# Redesigning a minibinder against a bacterial HIT domain-containing protein

Target sequence: MADEKKDQHEELGTIMRTRTAEQYQLMQETVRKGICPFCQPEGWKNPPIREGKYWILKFNDFPYKHHRHHLVLVFRKHGNENDVMPISPEAWAEFGEMFQWTITEFGMRGGGLAMRFGHPDFNASTIRHLHAHIQEPDLTGPAKATFAKDRGPEEEARRVARLASFEDQQGGNVK

Starting binder sequence: MPLPPTIGETLSPEERLEVLRKLAANAESRNSRLAIAFIVRQNVRLVLAGRGAPFTPEELEVLKSALSDEELARAVREAR

All structures and binding outcomes here come from computation rather than measurement.

## Round 1

Is L23Y/N26D/L34M tolerated without loss of predicted affinity? No, it falls far below that of the starting design, which remains our template. The binder's Y23 adds a hydrogen bond to the target's P47 backbone, D26 a salt bridge to target K45, and M34 a contact with target H69. However, binder K22 and S32 lose hydrogen bonds to target E42 and N46, which may outweigh those gains.

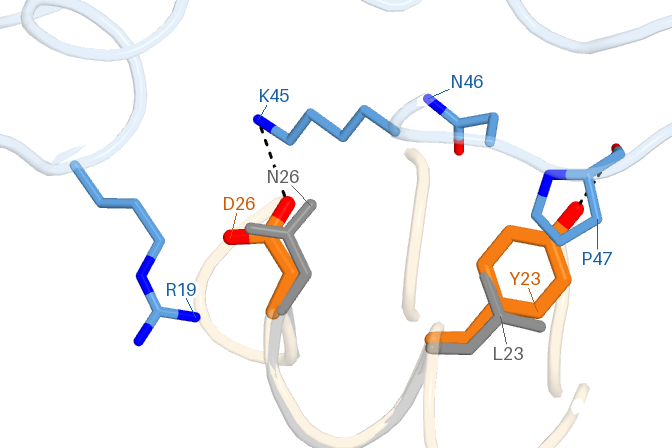
L23Y/N26D near target K45, N46 and P47, with old side chains gray, new ones orange and target residues blue. These views use one predicted model apiece and draw its polar contacts as dashes; some don't hold up in repeat predictions, and the text doesn't count them.

## Round 2

Would S32D/I36M strengthen the binder's modelled grip? Yes, and this variant becomes the template. In the binder's second helix, D32 trades serine's hydrogen bond to target N46 for a salt bridge with target K45, while binder E28 gains hydrogen bonds to target T20. Position 36 makes no lasting contact either way, so the charge pairing is the likelier cause, though it is not tested alone.

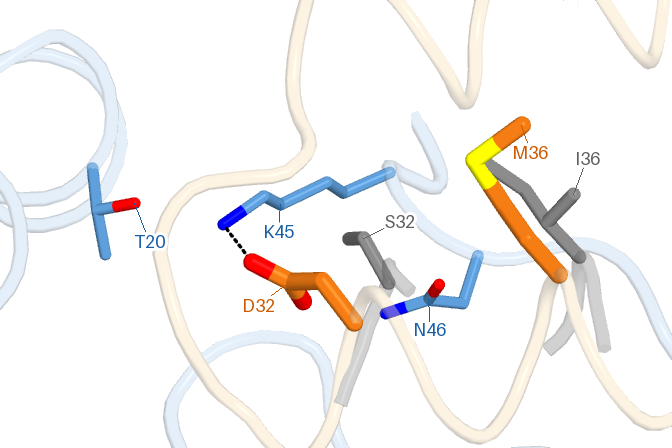
S32D/I36M with target T20, K45 and N46.

## Round 3

Is E28R/R41M predicted to be a poorer binder than the template? Yes, far poorer. Arginine at binder loop position 28 gives up glutamate's hydrogen bonds to target R19 and T20, while uncharged M41 cannot keep the salt bridge to target E105. The binder shifts, plausibly because both polar anchors are gone.

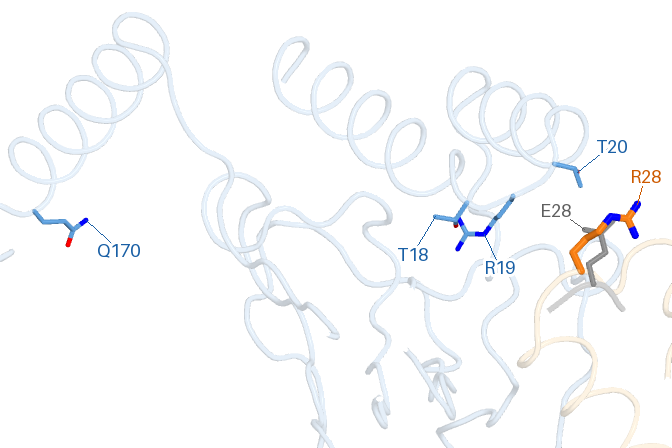
E28R with target T18, R19 and T20.

## Round 4

Would L34N/A35S/T56S help or hurt the predicted interaction? It helps, and all three mutations join the template. The binder's N34 keeps leucine's contacts with target F59 and H69 and adds a hydrogen bond to the R68 backbone. Binder S35 exchanges contact with target F59 for a hydrogen bond to N46, while position 56 stays out of the interface.

Small polar groups may suit this stretch of helix, but the pose also moves: binder L3 leaves target R50, E97 and M98 for P41 and W44.

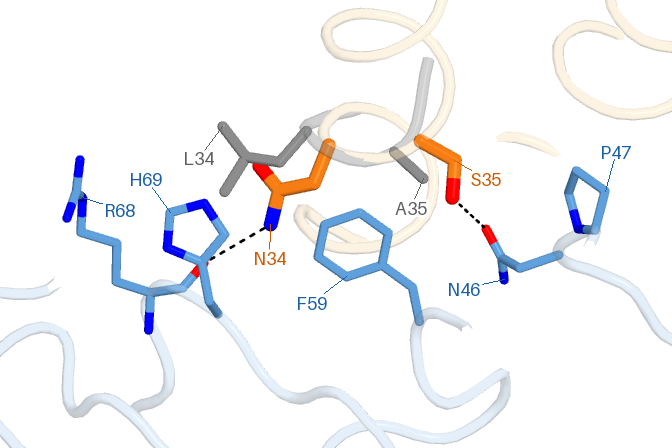
L34N/A35S with target N46, F59, R68 and H69.

## Round 5

Can the template take P5A/S29N without losing predicted affinity? No, the loss is large. Binder A5 gains a backbone hydrogen bond with target E51, and binder N29 keeps serine's contact with target P63 while bonding to T20. Yet the pose changes, drawing binder T6 off target P48 and I49. Perhaps the rigid proline was holding that loop in shape.

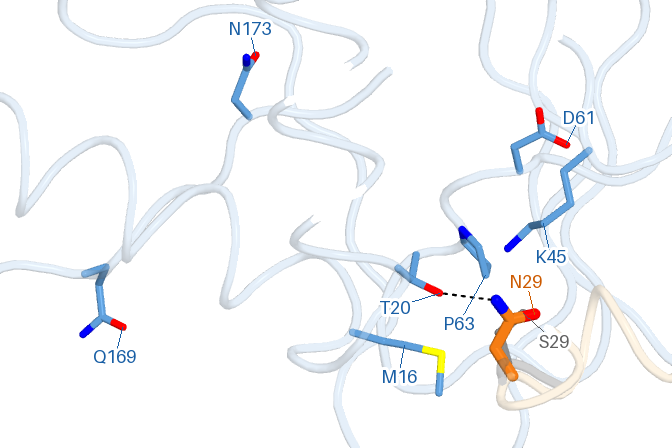
S29N with target M16, T20 and P63.

## Round 6

Would T6S/E28D/N34H tighten the modelled grip? No, it weakens it greatly. The binder's D28 and H34 preserve their predecessors' hydrogen bonds, and D28 even pairs with target K45. Binder S6, however, loses threonine's hold on the target stretch from P48 to E51, and the binder's N-terminus leaves target P41 and W44. That points toward T6S without isolating it.

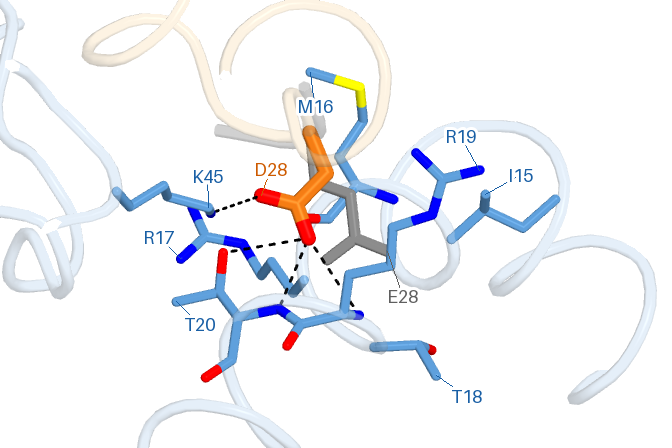
E28D with target M16, R19, T20 and K45.

## Round 7

Is P5E/E28K expected to bind more poorly than the template? Yes, much more poorly. Binder K28 loses the hydrogen bonds to target R19 and T20, probably because lysine cannot accept them as glutamate does. Binder E5 bonds to the target's E51 backbone, as alanine did, and again the pose shifts.

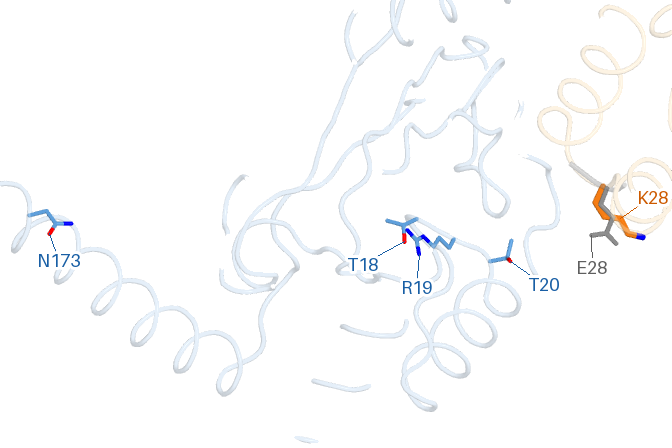
E28K with target T18, R19 and T20.

## Round 8

Would I7S/F38I help or hurt predicted binding? It hurts badly, and the binder can no longer be placed reliably. In the template, I7 rests against target P47 and I49, and F38 against target I49, W101, E105 and F106. Shrinking both side chains probably removes important hydrophobic contact.

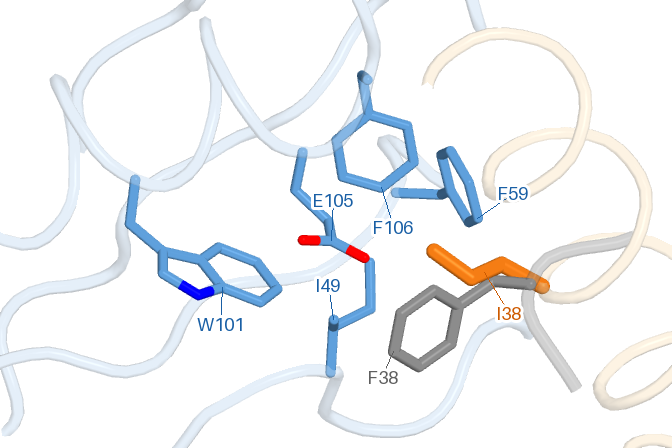
F38I with target I49, W101, E105 and F106.

## Round 9

Does predicted affinity hold up under M1V/T6L/E28Y? No, it drops sharply. Binder V1 leaves target P41, L6 lacks threonine's hydroxyl for bonding to target E51, and Y28 abandons target R19 and T20 for L12. In the shifted pose, new nonpolar contacts seem a poor exchange for hydrogen bonds.

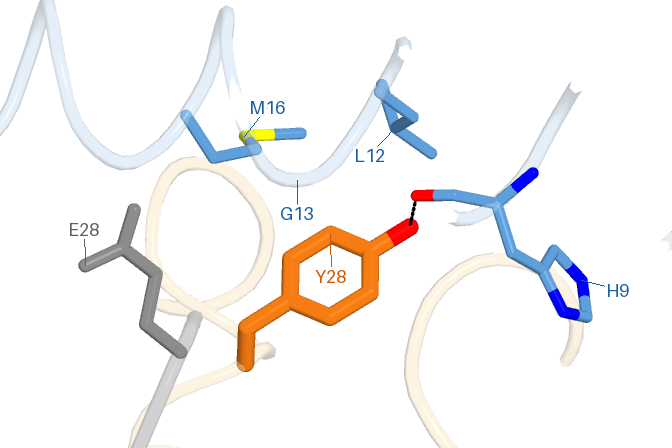
E28Y with target H9, L12 and M16.

## Round 10

Would L3M/S65L give a stronger computed grip? No, a much weaker one. The template's L3 nestles among target P41, W44, P48, E51 and I56, whereas methionine finds no stable partner and the binder moves. Binder L65, in the third helix, newly reaches target H9, apparently too little compensation.

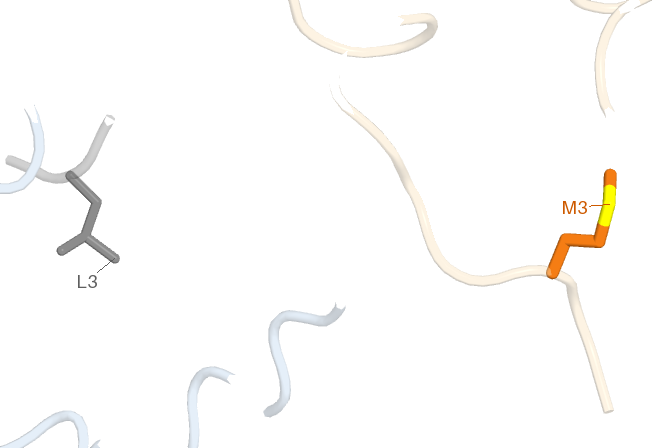
L3M, with no target residue near enough to draw.

## Round 11

Is M1F/P5W a poorer binder than the template in the prediction? Yes, though the drop is less severe than in the previous round. Binder W5 lies against target P47 and P48, which proline only grazed, but F1 merely brushes target P41, methionine's former partner. The binder's L3, P4 and T6 also lose contacts, suggesting that bulky rings disturb the loop's fit.

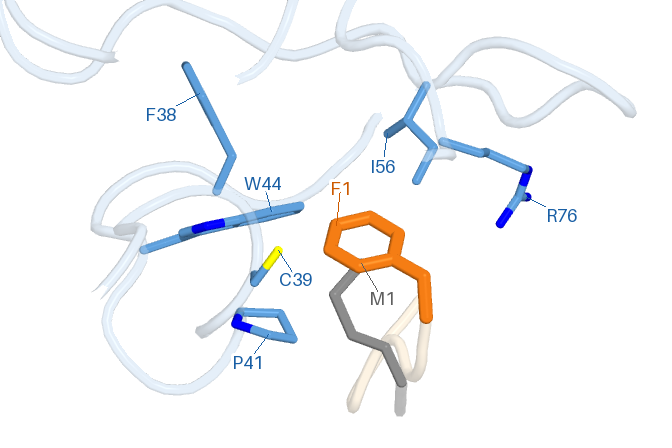
M1F with target P41, W44 and I56.

## Round 12

Would E28P/R30A/A66G help or hurt the modelled interaction? It hurts. Binder P28 forfeits the hydrogen bonds to target R19 and T20, and A30 loses arginine's contact with target R68 and salt bridge to D138. Either loss could explain the altered pose. Binder position 66 has no steady contact before or after, although glycine may loosen its helix.

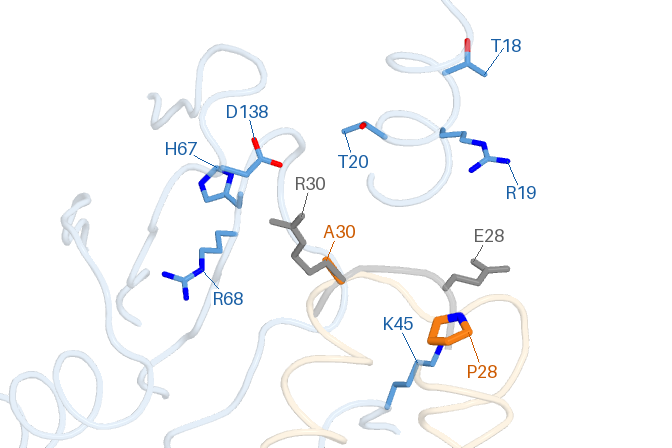
E28P/R30A with target R19, T20, R68 and D138.

## Round 13

Is L3K/T6N/R41H tolerated with predicted affinity intact? No, much of it is lost. Binder K3 swaps leucine's broad packing for a salt bridge to target E51, N6 retains only target P48, and H41 loses the salt bridge to target E105. As the pose shifts, binder E28 also loses its hydrogen bonds, so the damage looks widespread.

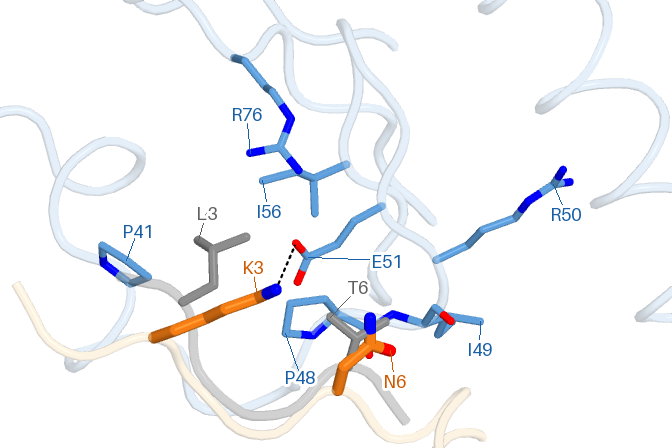
L3K/T6N with target P41, P48, I49 and E51.

## Round 14

Would L3R/F38W strengthen the predicted grip? No, it weakens it greatly. Like lysine, binder R3 pairs with target E51 at the expense of leucine's packing. Binder W38 gains a hydrogen bond to target E105 but loses contact with W101. Both mutations trade hydrophobic contact for polar bonds, seemingly a bad bargain here.

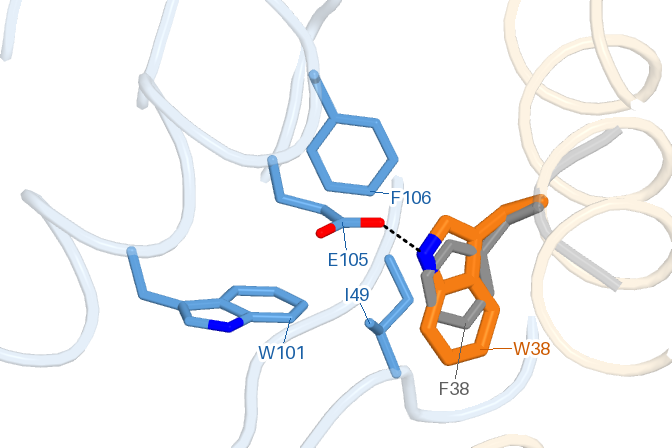
F38W with target I49, W101, E105 and F106.

## Round 15

Is L3K/G8L/N26W predicted to bind less well than the template? Yes, far less well, and no dependable pose emerges to explain why. The template's L3 supplies nonpolar packing, its G8 bonds backbone to backbone with target I49, and its N26 only skims the target. Lost packing and crowding by larger side chains are both plausible.

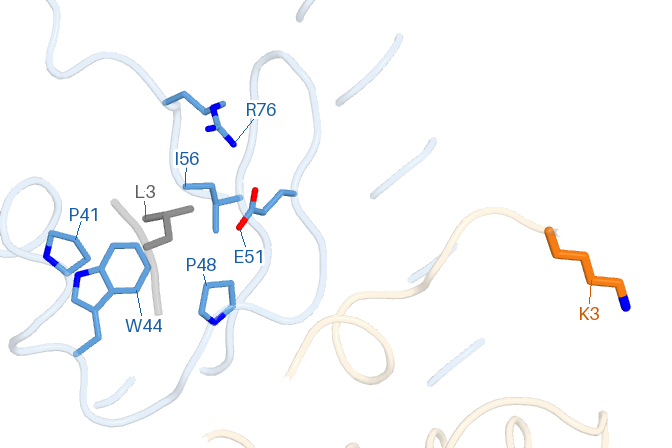
L3K laid onto the template's pose, with target P41, W44, P48 and E51.

## What this target wants from a binder

The best design comes from round 4. It carries S32D/L34N/A35S/I36M/T56S and is predicted to bind far better than the start, with a confidently modelled interface.

Final sequence: MPLPPTIGETLSPEERLEVLRKLAANAESRNDRNSMAFIVRQNVRLVLAGRGAPFSPEELEVLKSALSDEELARAVREAR

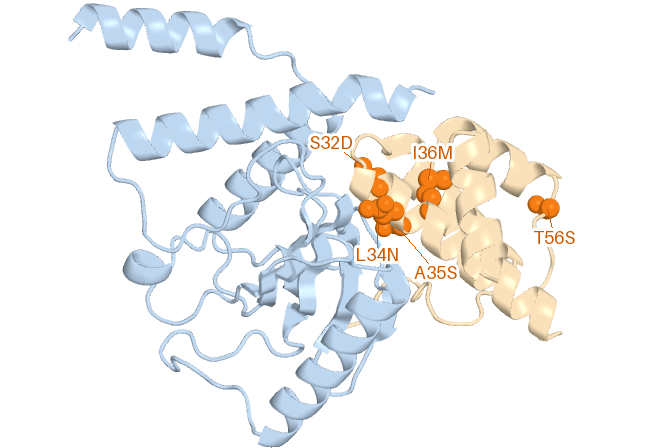
The final complex, with the target pale blue, the binder pale orange and the mutated side chains as orange spheres.

The predictions favor compact polar side chains early in the binder's second helix: D32 facing target K45, N34 reaching the target's R68 backbone, and S35 bonding to target N46. They also favor keeping the binder's F38 against target I49, W101 and F106, and its arginines 30 and 41 opposite target D138 and E105. Just before that helix, binder E28 supplies an acidic partner for target R19 and T20.

In the binder's N-terminal loop, the favored pattern is leucine at 3 against target P41 and W44, proline at 5, and T6, I7 and G8 along target P47 to E51. Binder K22, N31 and R45 also make polar contacts, but are never varied.

Every round changes several residues, so these individual preferences remain inferences. Together, the predictions argue against charge at binder position 3, added bulk in that loop, positive charge at 28, and new bonds bought at the cost of existing anchors.